Fitting a minibinder to the acidic helices and exposed strand of a DUF177 protein

This site poses a mixed chemical problem. Its helices set negatively charged glutamates beside greasy side chains, while a nearby strand offers backbone hydrogen bonds around a bulky tryptophan. A binder has to cover the nonpolar patches without stranding the charges between them.

The target is a DUF177 domain-containing protein from a Bacillota bacterium, possibly just one domain of it: MNIDITRLKHGIMSSISLDENLDTTNVDLNNTGILDLKDIKIIGNITKDNMDNYMLDVKLSGIMVLPCSITLKPVDYEFSTEILGNIEEMLEEINEIHKKTENTIDIFPIIWENILMEIPIKVTSLDALNENISGDGWRLVTEDEEVKECNAFDKLKDLL

The starting design is a 79-residue minibinder: SRFLARQRLIYLPGGEPAYEVKIYDRLTGEKLVLEIFGPSEEKRRLFERFRRRVRSVRSPEALREAVLEYLRDIERATQ

This is the structural model for those sequences.
Amino acid sequence: MNIDITRLKHGIMSSISLDENLDTTNVDLNNTGILDLKDIKIIGNITKDNMDNYMLDVKLSGIMVLPCSITLKPVDYEFSTEILGNIEEMLEEINEIHKKTENTIDIFPIIWENILMEIPIKVTSLDALNENISGDGWRLVTEDEEVKECNAFDKLKDLL
Amino acid sequence: SRFLARQRLIYLPGGEPAYEVKIYDRLTGEKLVLEIFGPSEEKRRLFERFRRRVRSVRSPEALREAVLEYLRDIERATQ
Repeated sequence: MNIDITRLKHGIMSSISLDENLDTTNVDLNNTGILDLKDIKIIGNITKDNMDNYMLDVKLSGIMVLPCSITLKPVDYEFSTEILGNIEEMLEEINEIHKKTENTIDIFPIIWENILMEIPIKVTSLDALNENISGDGWRLVTEDEEVKECNAFDKLKDLL
Repeated sequence: SRFLARQRLIYLPGGEPAYEVKIYDRLTGEKLVLEIFGPSEEKRRLFERFRRRVRSVRSPEALREAVLEYLRDIERATQ
């Protein structure tokens, strides 16, 4: 998703509006666990701050089709999240150095990583916090809380 | 970077605001999800410092240490 930032760069515009449907027909889903992506929508803007940083502020929403954890049958998992931050910094974090033209920015790598981050928790190696599941001003969100909506069988066991 | 960190504002079931912080292992696809109560400018700056540290972390053990330090800072800021 290449965005022309020329008018923003030269101060002609204060923001670039984004209202896009992501074309998922050529997206490689191999090794992701996602069976399909549907109705992926990106709504928000790109702005330039006083320090010449290009800032992304968008809502990312859609449907990912995932295998049910018990039956393996496809289930639709709705997700919605926000992506807010410095575009260049986010691209550096994912090893995507943007060097194409000084007037365009490709934000697809950022969108893709944030879709992957919405896949429900498969908690193992990072649960090394296990004795510290909460503290003053914070708590850990557990796998049971996130995954329950994908597994209808667990509704009967969640009486507590 | 192997690990990514993201923060966003959410509203808890009772209507109170919180930060949702997700930490993602790009190598394994695993993630850690935290809720940070009582959003503030101080807690936003703590997250940005944590995010920068995460960029240089290369192992789950080093990530655990960075997360624990971040959470101690959150606890201090919550008093």

Every structure and binding effect here is computed, and none is measured. Each variant is built on the incumbent, the best design so far, and compared with it. Target residues are marked as such, and all others belong to the binder.

Is a variant with R8L, R51M, L68F and E75N better, worse or tied? Result: predicted worse, with no reliable docking. In the starting design, R8 hydrogen-bonds to target T81, R51 pairs with target E93, L68 touches target L129, and E75 hydrogen-bonds to target W138. Disturbing these polar links may be costly, but no single mutation can be blamed.

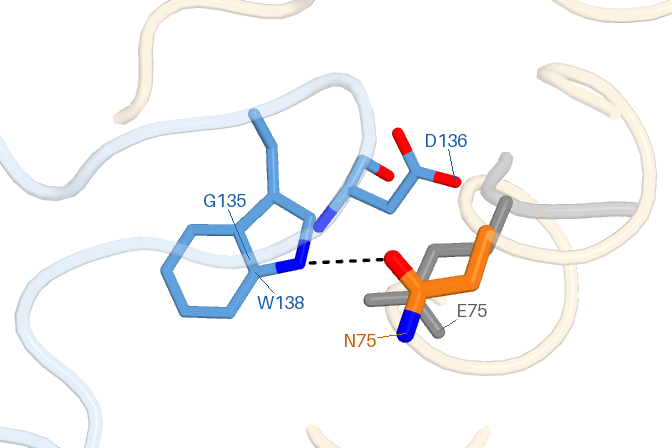
E75N near target G135, D136 and W138, with the old side chain gray, the new one orange and target residues blue. In every panel, a dashed line is a polar contact in that particular model; the text follows the consensus of the predictions, so the two can differ.

Do R8H, E30R and E75A make binding more or less avid? Result: more avid in the prediction, and all three are kept. On strand 1, H8 trades arginine's hydrogen bond to target T81 for one to the backbone of target E82. Position 30 shifts its hydrogen bond from target S125 to T124. A75 gives up target W138 and only grazes target D136, perhaps relieving repulsion between neighboring acids.

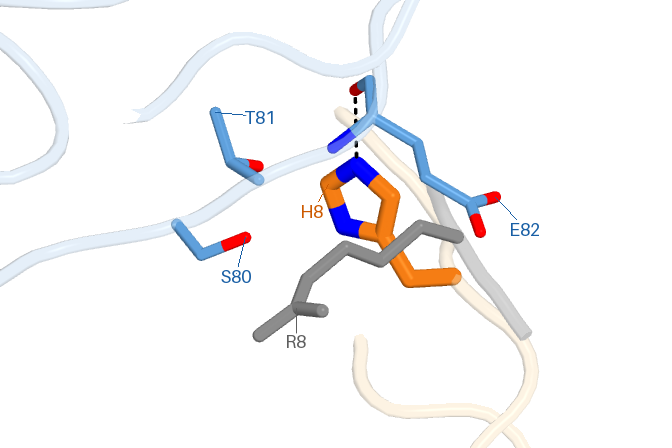
R8H beside target S80, T81 and E82.

True or false: Y24R, K31I, R64Y and T78N change binding very little? Result: false; predicted binding improves, and this becomes the incumbent. On strand 2, R24 keeps tyrosine's packing against target L116 and M117 and adds a salt bridge to target E113, a good use of a long side chain with a charged tip. I31 exchanges lysine's polar contacts for nonpolar packing on target M117 and I121. N78 adds a hydrogen bond to target D136, while Y64 touches target A128. The credit is shared.

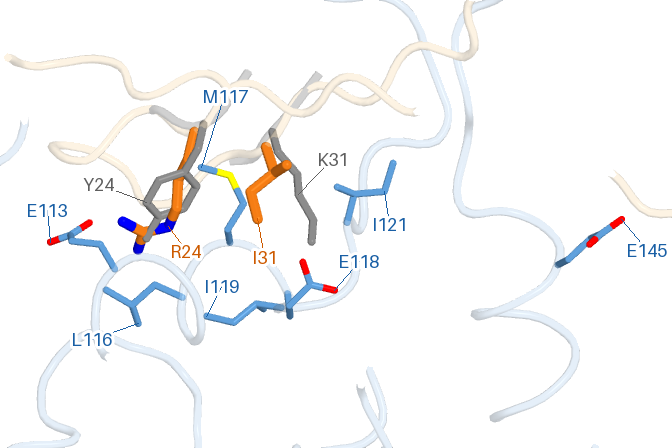
K31I and Y24R among target E113, L116, M117, I119 and I121.

Which direction does binding move with K22V and L68I? Result: steeply downward in the prediction, with no dependable pose. K22 lies against target M117 and forms a salt bridge with target E118, and valine has neither the reach nor the charge. That seems a likelier cause than the mild swap beside target L129.

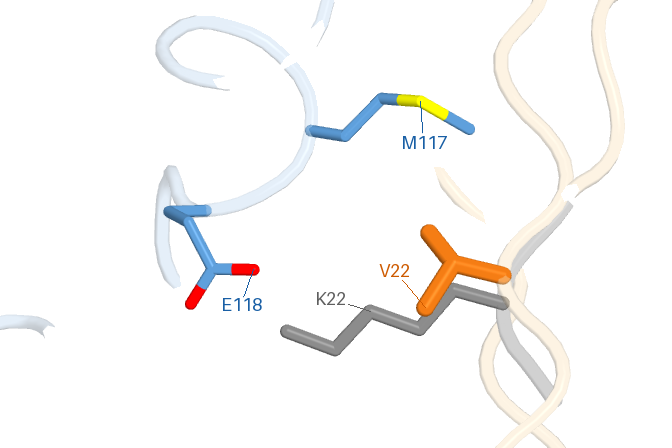
K22V near target M117 and E118.

Better, worse or a tie for R26Y, L34F and Y64Q? Result: predicted far worse, and the complex is too uncertain to read. The incumbent's loop residue R26 hydrogen-bonds to the backbone of target I94 and pairs with target E113. Tyrosine cannot replace that charge, though the changes beside target L140 and A128 may also contribute.

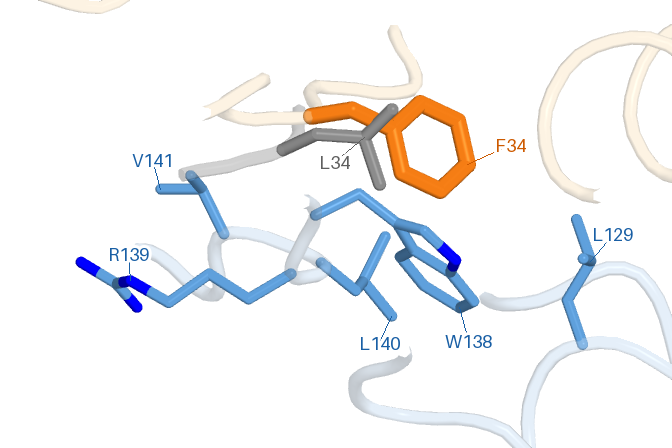
L34F near target L129, W138 and L140.

Does the variant with V33T, L34F, Y64R and A75R bind more or less avidly? Result: less avidly, as modelled. T33 keeps valine's contacts but brings a hydroxyl to nonpolar target I121 and V141, a plausible penalty. F34 gains target L129 and W138, R64 hydrogen-bonds to the backbone of target A128, and R75 packs against target D136. Meanwhile, I74 loses target W138 and N78 stops packing on target D136.

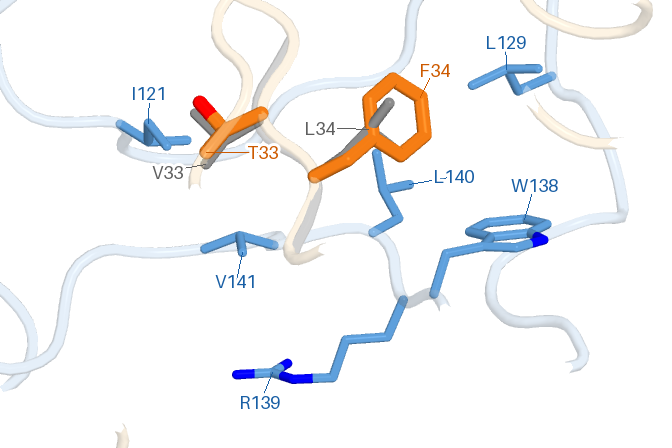
V33T and L34F with target I121, W138, L140 and V141.

Is it true that R24Y and A75E leave binding about the same? Result: no; predicted binding deteriorates sharply. Both mutations restore starting residues. Y24 loses target E113 and L116, keeping only target M117. E75 recovers its hydrogen bond to target W138 but returns an acid to the side of target D136. At least one of the two earlier replacements evidently matters.

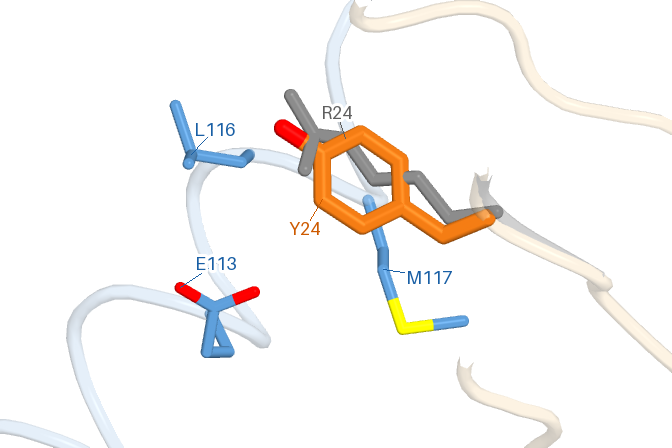
R24Y facing target E113, L116 and M117.

Which way do L34F, Y64S and L68E move binding? Result: upward in the prediction, and all three carry forward. On strand 3, F34 keeps target L140 and extends to target W138, where an aromatic ring is a natural partner. On helix 2, S64 and E68 give up their predecessors' packing and merely brush target A128. The earlier setbacks involving L34F may therefore reflect its companions.

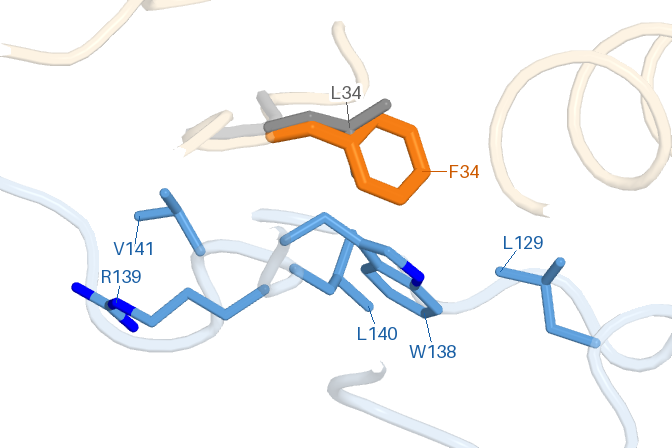
L34F against target W138 and L140.

How would you tag F34G with F37S: better, worse or tie? Result: predicted worse. G34 loses target W138 and scarcely meets target L140. S37 retains the backbone hydrogen bond to target G137 but sheds the ring's packing along target G137, W138 and R139. Backbone pairing apparently cannot make up for the missing rings.

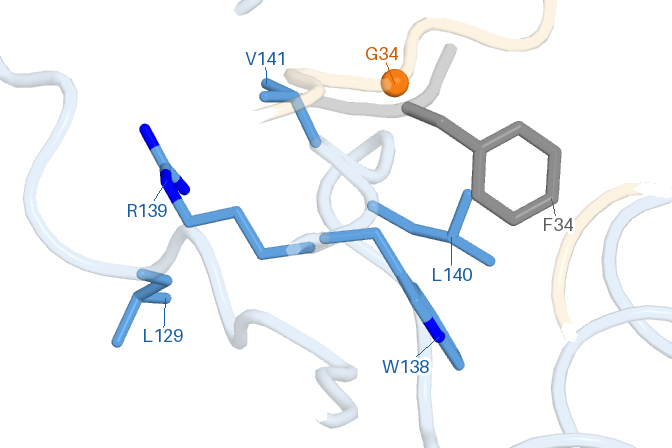
F34G near target W138, R139 and L140.

Is binding more or less avid with L4R, V67I and E68A? Result: much less avid, by prediction. L4 rests against target E93 and E113, whereas R4 moves to target M117 and pairs with neither acid. Nearby R6 switches its salt bridge from target E93 to E118. Positions 67 and 68 lose only faint contacts, so the rearrangement on strand 1 is the likelier cause.

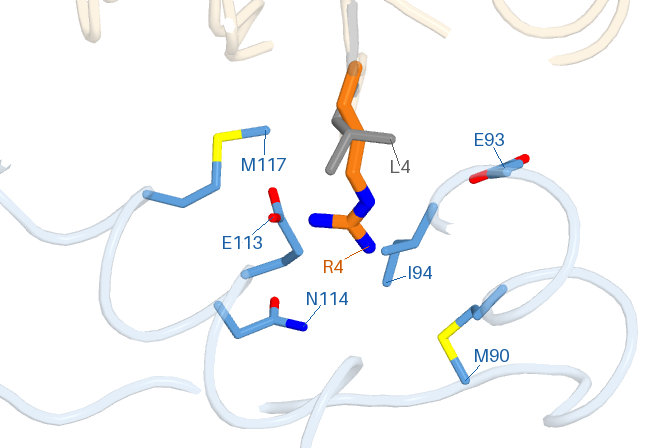
L4R among target E93, E113 and M117.

True or false: I31V, F37N and I74H make little difference? Result: false; computed binding falls a long way. The shorter V31 only skims target M117 and I121, N37 loses target W138 and R139, and H74 lets go of target W138. Nonpolar coverage thins in both regions, which probably explains the drop.

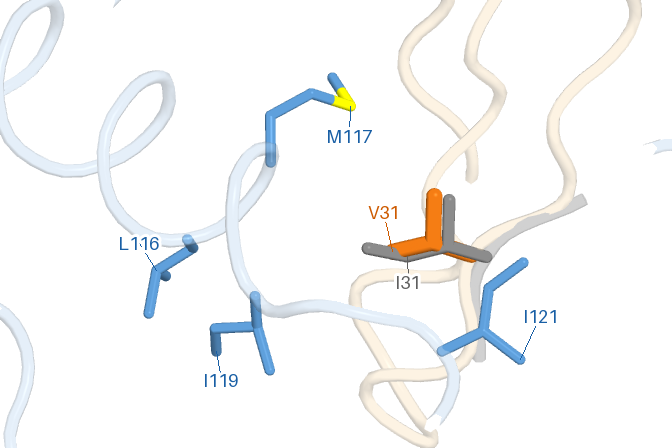
I31V near target L116, M117, I119 and I121.

Where does binding go with I31A and N78V? Result: far downward in the prediction. A31 keeps target I121 and gains a backbone hydrogen bond to target T124, but loses target M117. Valine at 78 cannot supply asparagine's hydrogen bond to target D136. The salt bridges from K22 and R24 also vanish, suggesting that the damage spreads.

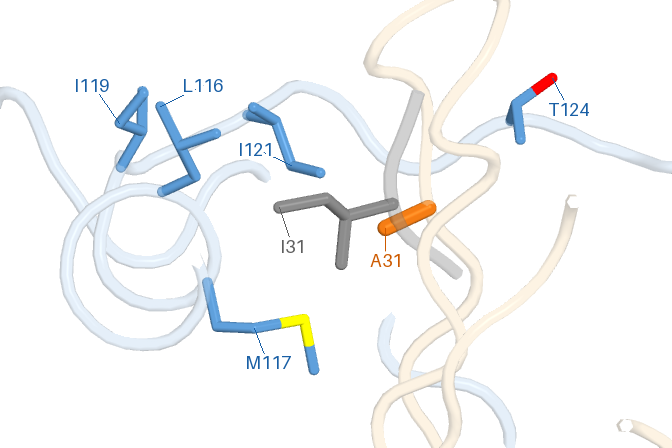
I31A with target M117, I121 and T124.

Do R6H, F37D and N78Q come out better, worse or tied? Result: predicted worse. H6 keeps target M117 but drops the salt bridge to target E93. D37 gains one to target R139 while losing its packing there and on target W138. The longer Q78 misses the hydrogen bond to target D136. The new charge pair seems too little to cover these losses.

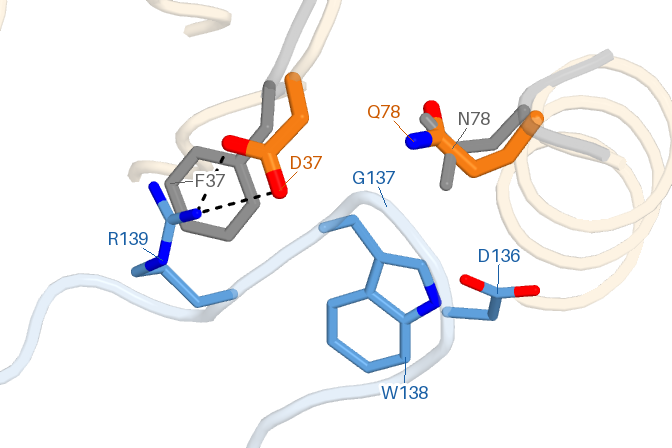
F37D and N78Q along target D136, G137, W138 and R139.

Would you expect more or less avid binding from L32Q and G38N? Result: more avid, as computed, and both are retained. Q32 surrenders leucine's contact with target L140, and loop position 38 has no lasting target contact before or after. L4 picks up target I94, but the contacts do not really explain the gain.

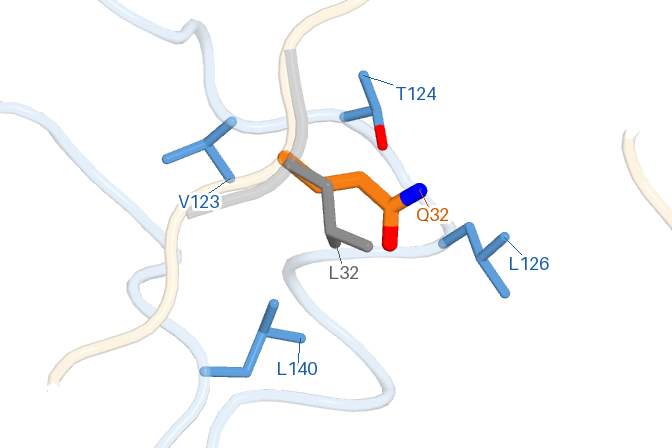
L32Q near target T124, L126 and L140.

Is it true that R6Y and R30E hardly change binding? Result: no; predicted binding improves, giving a new incumbent. Y6 gives up the salt bridge to target E93 and packs against target N114 as well as M117. A broad ring may suit this helix face, although the effect is not isolated. Position 30 returns to its starting glutamate, with no steady target contact on either side of the swap.

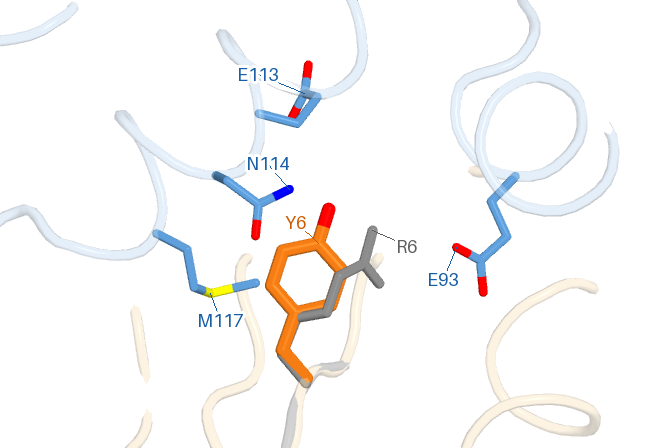
R6Y among target E93, N114 and M117.

Which direction do H8Q and R24E take binding? Result: sharply downward in the prediction, with no trustworthy pose. The incumbent's H8 hydrogen-bonds to target T81 and the backbone of target E82, a fit glutamine may not reproduce. R24E puts an acid where arginine pairs with target E113, probably turning attraction into repulsion.

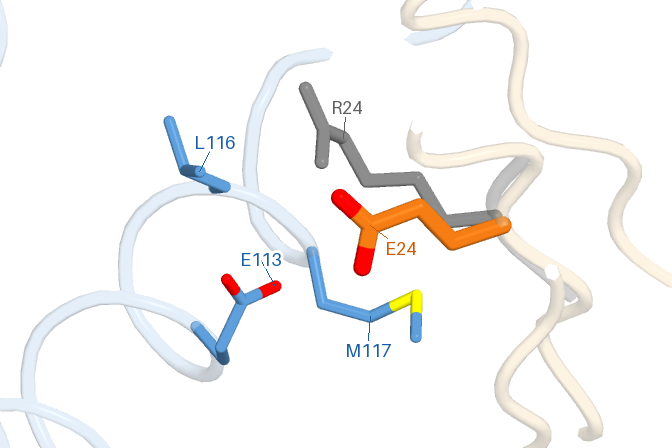
R24E near target E113, L116 and M117, with the variant overlaid on the earlier design's pose.

Better, worse or a tie for H8M and I31V? Result: predicted far worse, and the docking is uncertain. Methionine lacks histidine's hydrogen-bonding nitrogens, and valine offers less surface to target M117, I119 and I121. Every variant that shrinks I31 fares badly, though always alongside other mutations.

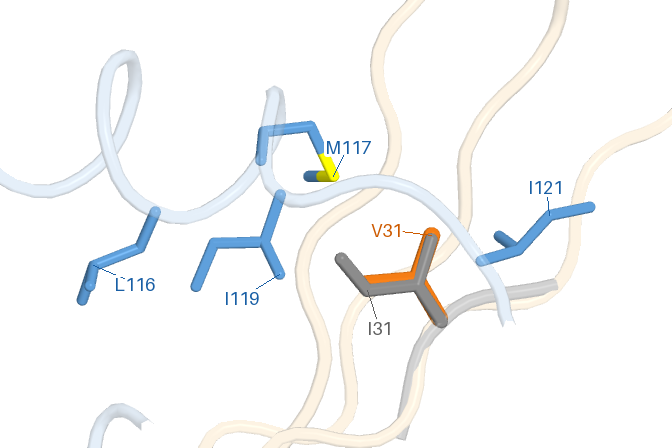
I31V near target M117, I119 and I121, with the variant overlaid on the earlier design's pose.

Does the variant with V33I, F34D and E35R bind more or less avidly? Result: far less avidly in the prediction, with no settled pose. V33 and E35 pair through their backbones with target V141 and R139. Besides enlarging V33, the variant puts an acid where F34 covers target W138 and L140, and replaces E35's salt bridge to target R139 with a like charge. Either change could plausibly disrupt the pairing.

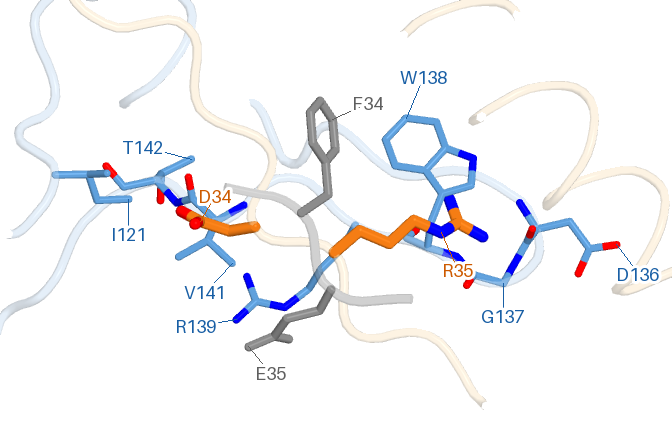
E35R and F34D near target W138, R139 and V141, with the variant overlaid on the earlier design's pose.

The best design overall is the incumbent established by R6Y and R30E, with a confidently modelled interface and far better predicted binding than the start: SRFLAYQHLIYLPGGEPAYEVKIRDRLTGEIQVFEIFNPSEEKRRLFERFRRRVRSVRSPEALSEAVEEYLRDIARANQ

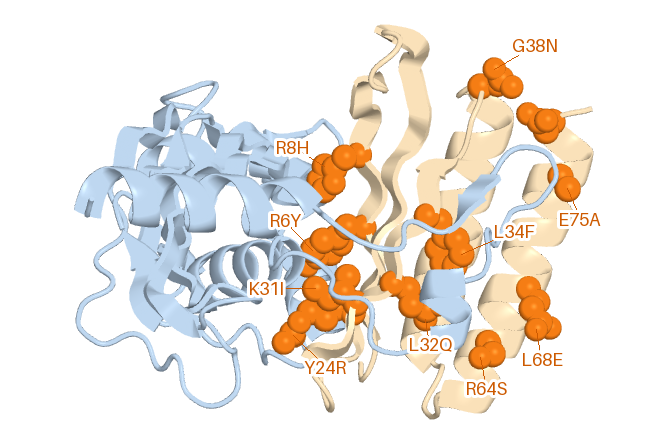
The final complex, with the target pale blue, the binder pale orange and side chains that differ from the start shown as orange spheres.

Because mutations come in groups, preferences at individual positions remain inferences. Along the target's strand, the predictions favor backbone pairing through positions 33, 35 and 37, with nonpolar valine at 33 and an acid at 35 facing target R139. They favor phenylalanines at 34 and 37, joined by L71 and I74, around target W138. Beside target D136, they favor a small residue at 75 and a hydrogen-bonding asparagine at 78.

Against the target's helices, the predictions favor positive charges at 22, 24, 26, 51 and 55 to meet target E118, E113 and E93. Between these, L4, Y6 and I31 cover target I94, M117 and I121, while H8 hydrogen-bonds to target T81 and E82. Positions 32, 64 and 68 tolerate polar residues. The changes to avoid are removing or reversing the paired charges, shrinking I31, and replacing the nonpolar cover of target W138 with small or polar side chains.